Substitutions at the interface of an antibody Fv and a bacterial sulfurtransferase

The target is a bacterial sulfurtransferase. Its site is a largely helical surface where hydrophobic side chains lie among arginines from the helices and nearby loops.

Target sequence: MSDAPIDQNTGLPEDYGFREEDEITPRETKRRLDASDGLVVIDCREDDELQTSKLDQAVHIPLGRLVNEVDDVADDLPSGKDTPTVILCRTGRRSLMAALALRRMGFTDIKSVAGGIDLWARDIDTTLKRY

Starting Fv: VH: EVQLLESGGGLVQPGGSLRLSCAASGFIDYDDVMTWVRQAPGKGLEWVSSISDDGSKTYYADSVKGRFTISRDNSKNTLYLQMNSLRAEDTAVYYCAKHDDDDYFFVFFELWGRGTLVTVSS VL: DIQMTQSPSSLSASVGDRVTITCRASQSSSGIQNWYQQKPGKAPKLLIYADDIRQSGVPSRFSGSGSGTDFTLTISSLQPEDFATYYCQQDFLDRTTFGQGTKLEIK

Folding the sequences together gives this model.
């Protein structure tokens, strides 16, 4: 977990290696949620992690189900595997690997939220508890 | 700098037992997935067993199920492999390896020990 | 179970060459693909994880890619220290499988 200061222009820690093809920033995620443009946010953390903090707008699908039951998960999405989807975890590592896995399984518009809910708590909603 | 050091290897007869240990040196927070990987002389890498950060979940390759038991003692930063009913095909260098994430769904081995040799021979 | 088959099993190349090693999974999965380098008498060393993410400290001449069941490791300009055996690995939940290895030798 990075303690580096957040770059005011990007909303990312100064030492964060952002992957433009695979990640979306918390700020851009927030913008799209506020615009109601059909973006689905999946929280792939375990049940007990959500007790500490969560995004109310996110759909909770634990990582094991997300990657083991890809077709079932896609069937529950508005446009299946074409649904604009971003995955959120604690710090962005689990969700990055999940996004890459789902893309391999046919998701056409999927990215990971850079820095996870931890960065979200730092830069978007400071009322969320960090852990 | 964190380092992993395996011990407990040696020569053992078929049917015998050995207990391998893997100790972390230096300062660490021992909350990672730990794994044993072996390599028979002149052969490739073979996964043996993995254990979750709190020890509650264990996984084994089919070739060792029922004979090997992985465990860990987080108070000592030590990983163990109890090997029973040893066979000639268990002869290998045994490496411990760790992944520094408490989620074992996506495991890749960022840190490896130097290995300890187990020889099973009459 | 998913089996990983590397190609080629051995390869001779010269310093400065572009080298590509492939790894094929026996079936598609949502698992991740990782690559390791191993020199004689040494433990393996992680190079690439999750298809194409370089481990810290790995030179930029190493890159990975993958699609479906086919995954590649590319060395864009081979250096003397790159002569080693390379392994792919797929990890998926409770299973980990290594490829059989590719030995890269100096020509």
């Amino acid at each position: 977990m990075s303690d580096a200061p957040i770059d005011q222009n990007t909303g990312l820690p100064e030492d964060y290696g952002f992957r433009e093809e695979d990640e979306i920033t918390p700020r851009e995620t927030k913008r799209r949620l506020d615009a109601s443009d059909g973006l689905v946010v999946i929280d792939c953390r375990e049940d007990d992690e959500l007790q500490t903090s969560k995004l109310d707008q996110a759909v909770h699908i634990p990582l094991g189900r997300l990657v083991n039951e890809v077709d079932d998960v896609a069937d529950d999405l508005p446009s299946g595997k074409d649904t604009p989807t971003v995955i959120l975890c604690r710090t962005g590592r689990r969700s990055l690997m999940a996004a890459l896995a789902l893309r391999r399984m046919g998701f056409t518009d999927i990215k990971s939220v850079a820095g996870g809910i931890d960065l979200w708590a730092r830069d978007i909603d400071t009322t969320l508890k960090r852990y | 700098e964190v380092q992993l050091l395996e011990s407990g290897g040696g020569l053992v007869q078929p049917g015998g037992s050995l207990r391998l240990s893997c100790a972390a040196s230096g300062f660490i927070d021992y909350d990672d997935v730990m794994t044993w990987v072996r390599q028979a002389p002149g052969k490739g890498l073979e996964w043996v067993s993995s254990i979750s950060d709190d020890g509650s979940k264990t996984y084994y390759a089919d070739s060792v199920k029922g004979r090997f038991t992985i465990s860990r003692d987080n108070s000592k930063n030590t990983l163990y492999l109890q090997m029973n009913s040893l066979r000639a095909e268990d002869t290998a260098v045994y490496y411990c390896a760790k992944h520094d994430d408490d989620d074992y769904f996506f495991v890749f081995f960022e840190l490896w020990g130097r290995g300890t040799l187990v020889t099973v021979s009459s | 179970d998913i089996q990983m088959t590397q190609s080629p099993s051995s390869l001779s190349a010269s310093v400065g060459d572009r080298v590509t090693i492939t790894c094929r999974a026996s079936q598609s999965s949502s698992g991740i693909q990782n690559w390791y380098q191993q020199k004689p008498g040494k433990a393996p060393k992680l190079l690439i994880y999750a298809d194409d993410i370089r481990q810290s400290g790995v030179p930029s001449r190493f890159s990975g890619s993958g699609s479906g069941t086919d995954f590649t490791l590319t060395i864009s300009s081979l250096q003397p220290e790159d002569f080693a055996t390379y392994y792919c690995q797929q990890d998926f939940l409770d299973r980990t499988t290594f490829g059989q290895g590719t030995k890269l030798e100096i020509k």

Every structure and binding outcome described here is computationally predicted, not measured. Binder residues are marked VH or VL, and unmarked residues belong to the target. Numbering is sequential along each chain, not by an antibody scheme. Each variant is made from the best design so far, called the parent, and compared with it.

VL Ile53Thr replaces a CDR-L2 residue that rests against Arg19 and Leu96. Due to this substitution, the predicted interaction is undermined. No reliable pose emerges, leaving it unclear whether lost packing or the particular shape of threonine is responsible.

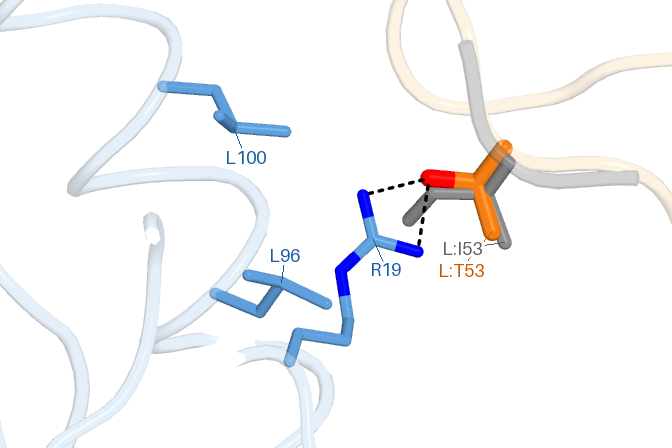
VL Ile53Thr near Arg19, Leu96 and Leu100, with the old side chain gray, the new one orange and target residues blue. In every panel, a dashed line is a polar contact in that particular model; the discussion ignores those that don't recur across predictions.

VH Asp100Tyr changes a CDR-H3 residue that only grazes Arg93. Following the substitution, the modelled complex shows improved binding, and this variant becomes the parent. The tyrosine also just grazes Arg93, while VH Phe108 loses its packing against that arginine, so the contacts do not explain the gain.

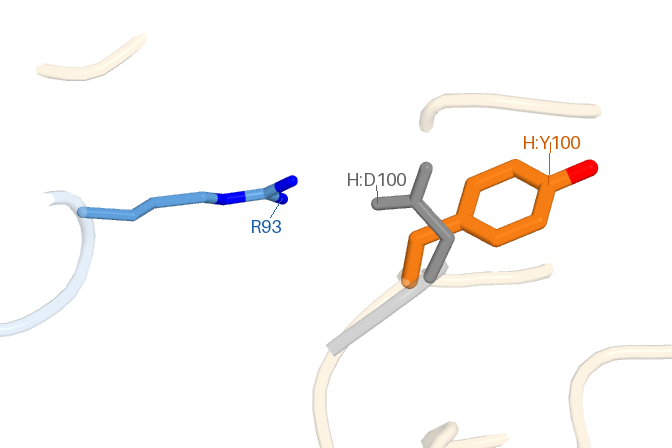
VH Asp100Tyr beside Arg93.

The next variant combines VH Asp101Tyr, VH Phe106Trp, VL Ser29Val and VL Gly31Phe. In the parent, VH Asp101 forms a salt bridge with Arg93, and VH Phe106 sits on Leu63, Val67, Met97, Ala98 and Ala101. VL Ser29 has no steady contact, and the VL Gly31 backbone hydrogen-bonds to Arg104. With these substitutions, predicted affinity falls sharply. The binder cannot be placed reliably, perhaps because a charge pair is removed and the added bulk crowds the site.

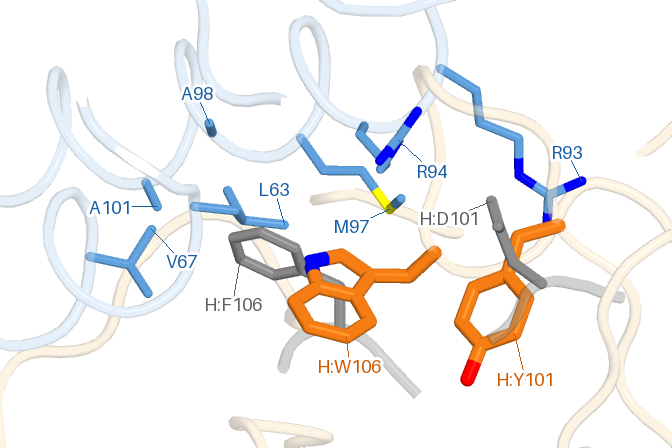
VH Phe106Trp and VH Asp101Tyr, overlaid on the parent's pose, near Leu63, Arg93 and Met97.

VH Phe106Arg and VL Ser29Asn alter the same phenylalanine and the same noncontacting serine. Due to the pair, the computed interaction is severely undermined. No dependable pose results, and arginine would plausibly be a poor match for a hydrophobic patch ringed by positive charge.

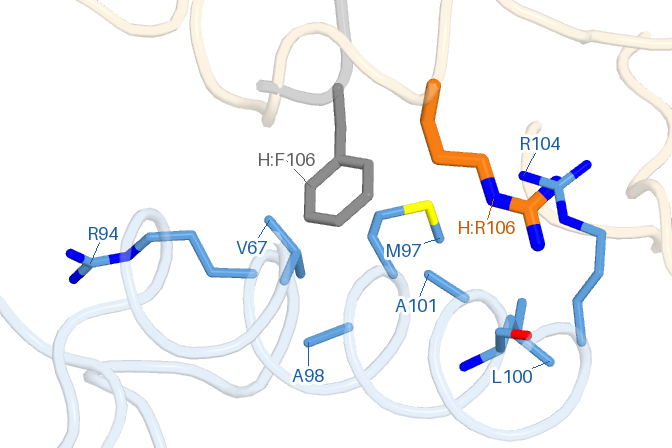
VH Phe106Arg near Val67, Arg94, Met97 and Arg104.

VL Ser29Asn recurs alongside VL Gly31Asp, VL Asp52Lys and VL Leu93Ile. These three sites provide, respectively, the backbone bond to Arg104, a salt bridge with Arg19 and a faint contact with Asn68. Following the substitutions, predicted binding is greatly impaired. The pose is uncertain, and repulsion between the lysine and Arg19 is one possible cause among several.

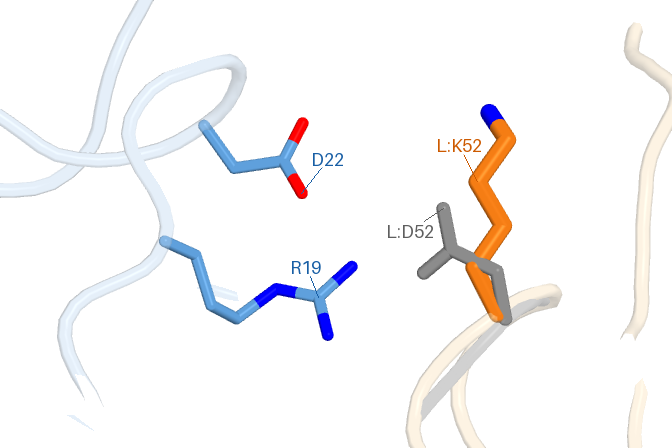
VL Asp52Lys, overlaid on the parent's pose, near Arg19 and Asp22.

VH Phe108Gly and VL Ile32Leu change residues lying against Met97. They come with VL Ile53Val, at the Arg19 and Leu96 contact, and VL Leu93Gly, beside Asn68. With this set, expected affinity drops steeply. No convincing complex forms, possibly because Met97 loses part of its hydrophobic cover.

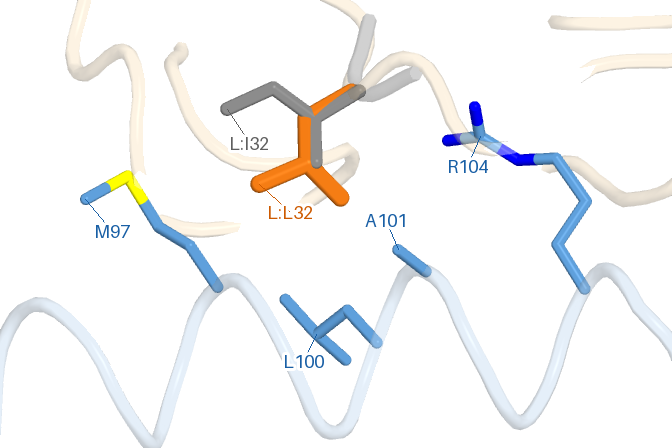
VL Ile32Leu, overlaid on the parent's pose, near Met97, Leu100 and Ala101.

VH Phe106Met, VL Ile32Asp, VL Ile53Gln and VL Leu93Gln replace side chains that together cover Leu96, Met97 and their neighbors and brush Asn68. Due to these changes, the modelled interaction is much weaker. The binder has no settled position, consistent with polar groups being unwelcome on a nonpolar surface, although no single cause is isolated.

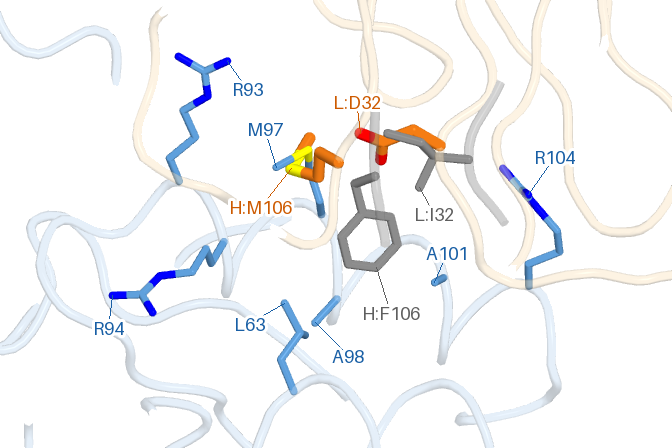
VH Phe106Met and VL Ile32Asp, overlaid on the parent's pose, near Leu63, Met97 and Ala101.

VH Phe106Ala and VL Gly31Glu, at the hydrophobic patch and Arg104, accompany VL Ser30Ile and VL Ala50Leu. VL Ser30 lightly touches Val67, Ala101 and Met105, and VL Ala50 just reaches Met97 and Leu100. Following the substitutions, computed binding is badly impaired. No trustworthy pose remains, and the gap left by the aromatic ring may contribute.

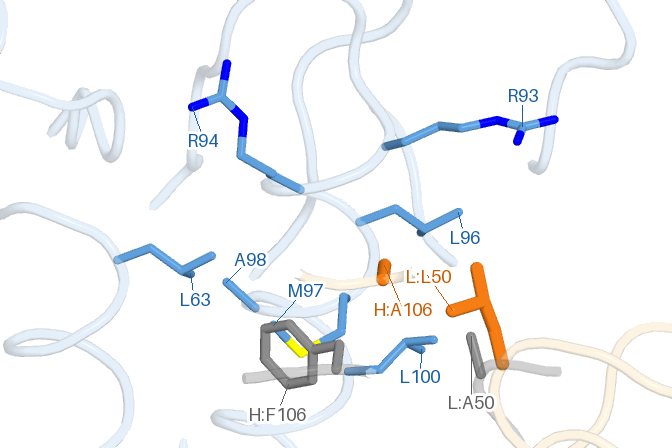
VH Phe106Ala and VL Ala50Leu near Leu63, Leu96, Met97 and Leu100.

VH Asp103Glu lengthens a residue packed against Leu63 and Arg94, while VL Ala50Trp enlarges the alanine beside Met97 and Leu100. With both, predicted affinity falls far below the parent's. The geometry is unresolved, but there may be too little room for tryptophan.

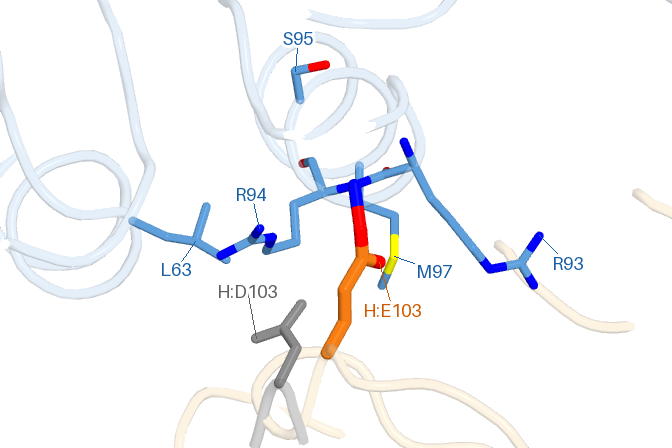
VH Asp103Glu near Leu63, Arg93 and Arg94.

VH Asp103Gln and VL Asp52Asn neutralize the aspartates next to Arg94 and Arg19, respectively. Due to the pair, the predicted interaction is strongly undermined. No clear pose is found, and reduced attraction to the arginines is only a tentative explanation.

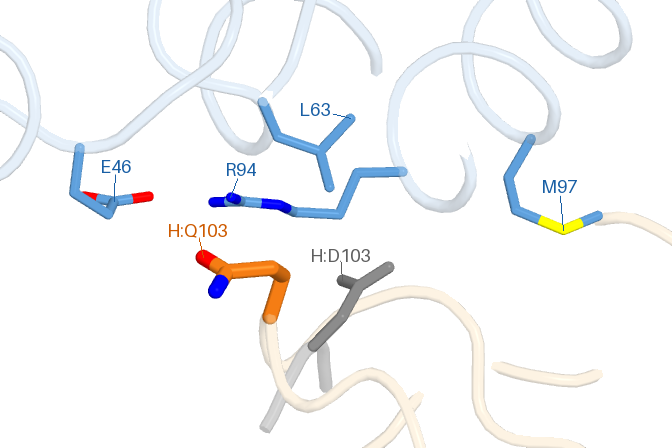
VH Asp103Gln near Glu46, Leu63 and Arg94.

VH Phe106Met alone replaces the ring that spans the patch from Leu63 to Ala101. Following this change, the modelled complex shows greatly impaired binding. It lacks a reliable pose even though methionine is hydrophobic, suggesting that a flexible chain cannot stand in for a flat, rigid ring.

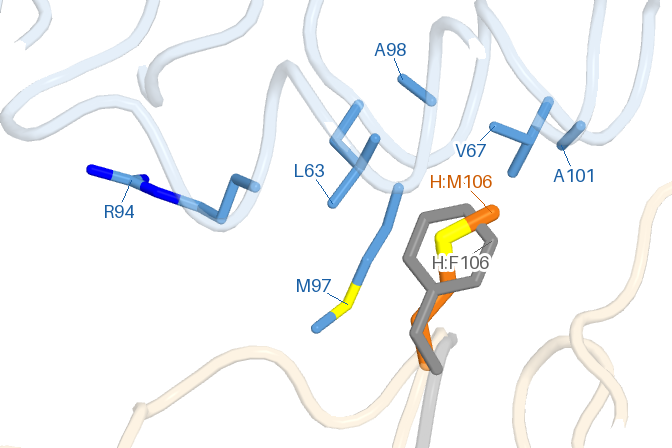
VH Phe106Met among Leu63, Val67, Met97, Ala98 and Ala101.

VH Phe106Ile puts a branched aliphatic side chain on the same patch. With it, expected affinity falls sharply. The binder again has no dependable placement, probably because isoleucine lacks the reach and broad face of phenylalanine.

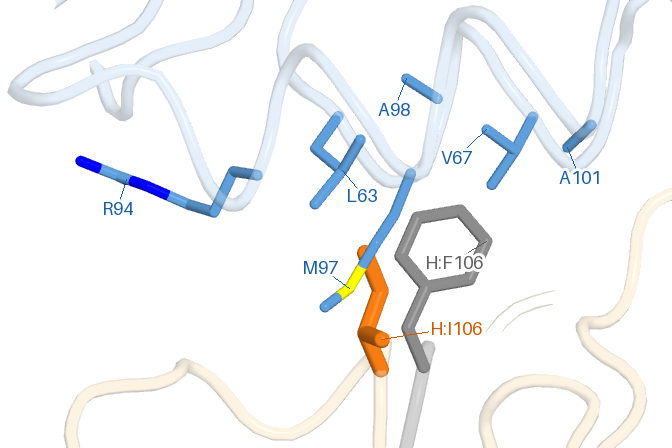
VH Phe106Ile among Leu63, Val67, Met97, Ala98 and Ala101.

VH Tyr100Trp and VL Ile32Tyr enlarge one residue that grazes Arg93 and another that lies against Met97. Due to these substitutions, the computed interaction is severely weakened. The new contacts cannot be assigned, though crowding near Met97 is plausible.

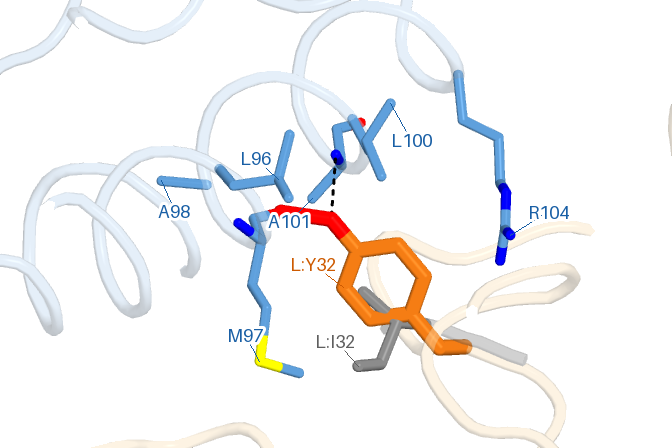
VL Ile32Tyr near Met97, Leu100 and Ala101.

VL Ser30Lys extends the serine that skims Val67, Ala101 and Met105. Following the substitution, predicted binding is essentially unchanged, and the parent is kept. The lysine lies against Met105, but VH Phe105 loses its packing with Val67, so the effects may cancel.

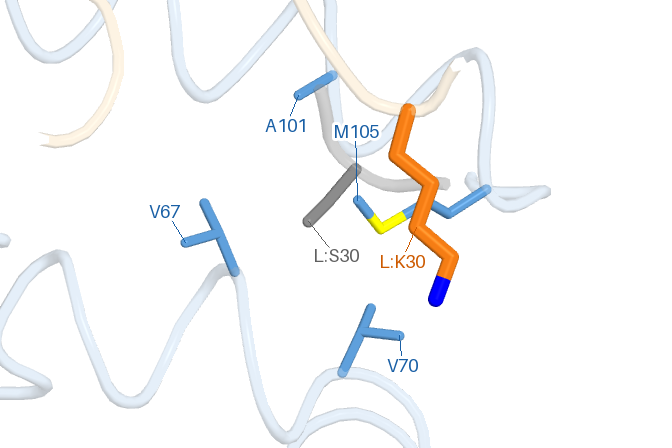
VL Ser30Lys near Val67, Ala101 and Met105.

VL Ser30Trp places a large ring at the same lightly engaged position. With it, modelled affinity stays about where it was, and the parent is retained. The tryptophan packs against Val67, Ala101 and Met105, while VH Asp102 approaches the like-charged Glu49, which may offset any benefit.

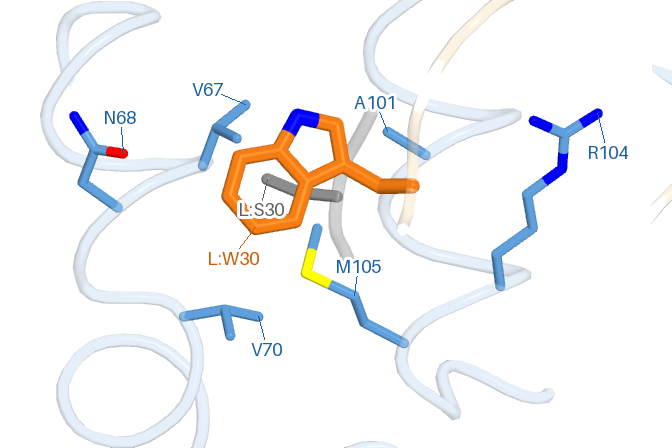
VL Ser30Trp near Val67, Ala101 and Met105.

VL Ser30Gly removes that serine's side chain, and VL Ile53Ser shortens the residue on Arg19 and Leu96. Due to the pair, the predicted interaction is reinforced, and this variant becomes the parent. VL Gly30 only brushes Ala101. VL Ser53 and the VL Ala50 backbone hydrogen-bond to Arg19, which loses its salt bridge with VL Asp52, and VL Ala50 now meets Leu96. The new bonds may outweigh that loss. Threonine at VL 53 fared worse despite its hydroxyl, so serine's smaller size or the accompanying glycine may matter.

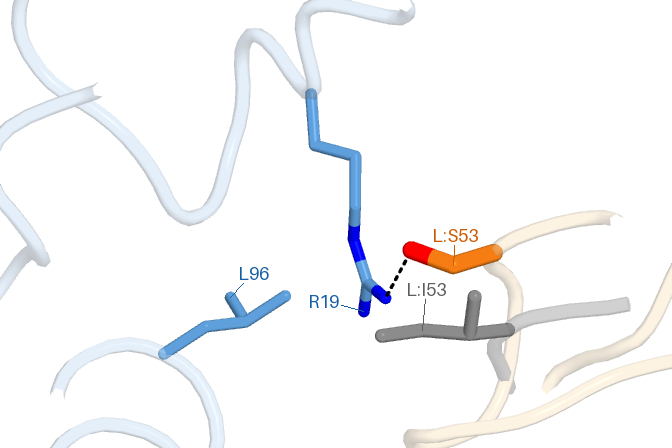
VL Ile53Ser beside Arg19 and Leu96.

VH Asp103Ser, at the Leu63 and Arg94 contact, is combined with VL Asn34Phe, VL Asp52Ser and VL Leu93Lys. In the parent, VL Asn34 has no steady contact, VL Asp52 scarcely reaches Arg19, and VL Leu93 skims Val67 and Asn68. Following these substitutions, the modelled complex shows greatly improved binding, and all are carried forward. VL Phe34 packs against Met97, VL Ser52 hydrogen-bonds to Arg19, VH Ser103 keeps the Arg94 contact, and VL Lys93 stays peripheral. VH Phe105 gains Asn68, while VH Phe106 releases Val67 and Ala101. Better cover of Met97 and the bond to Arg19 are likely contributors, but neither is isolated.

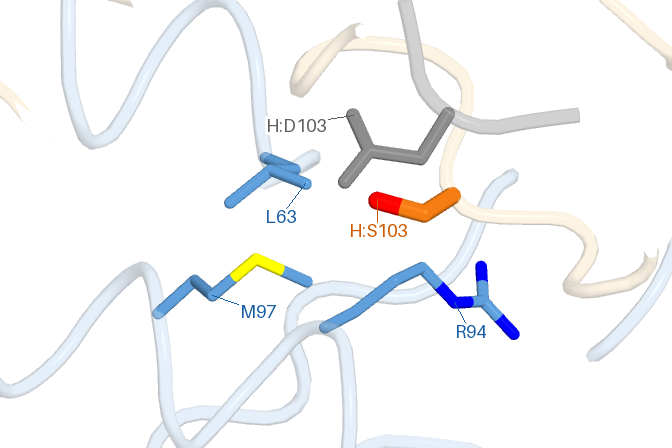
VH Asp103Ser near Leu63, Arg94 and Met97.

This last variant is the best overall and is predicted to bind far better than the starting Fv. It carries VH Asp100Tyr and VH Asp103Ser, together with the VL substitutions Ser30Gly, Asn34Phe, Asp52Ser, Ile53Ser and Leu93Lys.

Final Fv: VH: EVQLLESGGGLVQPGGSLRLSCAASGFIDYDDVMTWVRQAPGKGLEWVSSISDDGSKTYYADSVKGRFTISRDNSKNTLYLQMNSLRAEDTAVYYCAKHYDDSYFFVFFELWGRGTLVTVSS VL: DIQMTQSPSSLSASVGDRVTITCRASQSSGGIQFWYQQKPGKAPKLLIYADSSRQSGVPSRFSGSGSGTDFTLTISSLQPEDFATYYCQQDFKDRTTFGQGTKLEIK

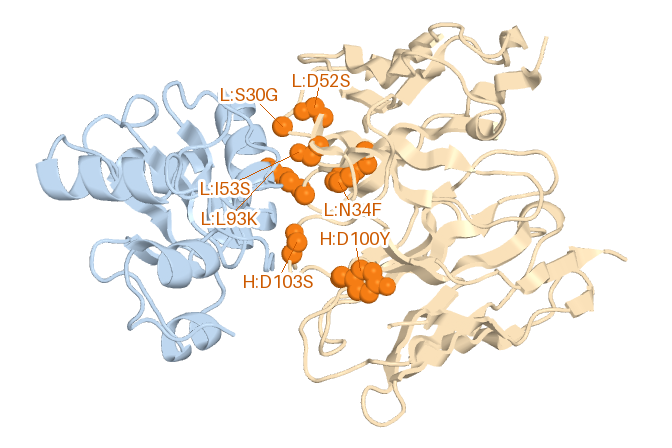
The final complex, with the target pale blue, the binder pale orange and side chains that differ from the start as orange spheres.

The predictions favor a hydrophobic core built around Met97. In the confidently modelled final interface, VH Phe106, VH Phe108, VL Ile32 and VL Phe34 all meet this methionine. VH Phe105 covers Leu63, Gly64, Val67 and Asn68, and VL Phe92 rests on Met105.

Around that core, they favor acids and hydrogen-bond partners for the arginines. VH Asp101 and VH Glu110 pair with Arg93, VH Asp102 with Arg94, and VL Asp51 with Arg104, which also bonds to the VL Gly31 backbone. Arg19 needs no salt bridge when held by VL Ser52, VL Ser53 and the VL Ala50 backbone.

The clearest change to avoid is replacing VH Phe106, where even methionine or isoleucine sharply lowers predicted affinity. Threonine at VL 53 is also disfavored, and lysine or tryptophan at VL 30 brings no net gain. Replacing VH Asp101, VH Phe108, VL Gly31, VL Ile32 or VL Ala50 accompanies large predicted losses, though only in combinations, so the preference for keeping them is less certain.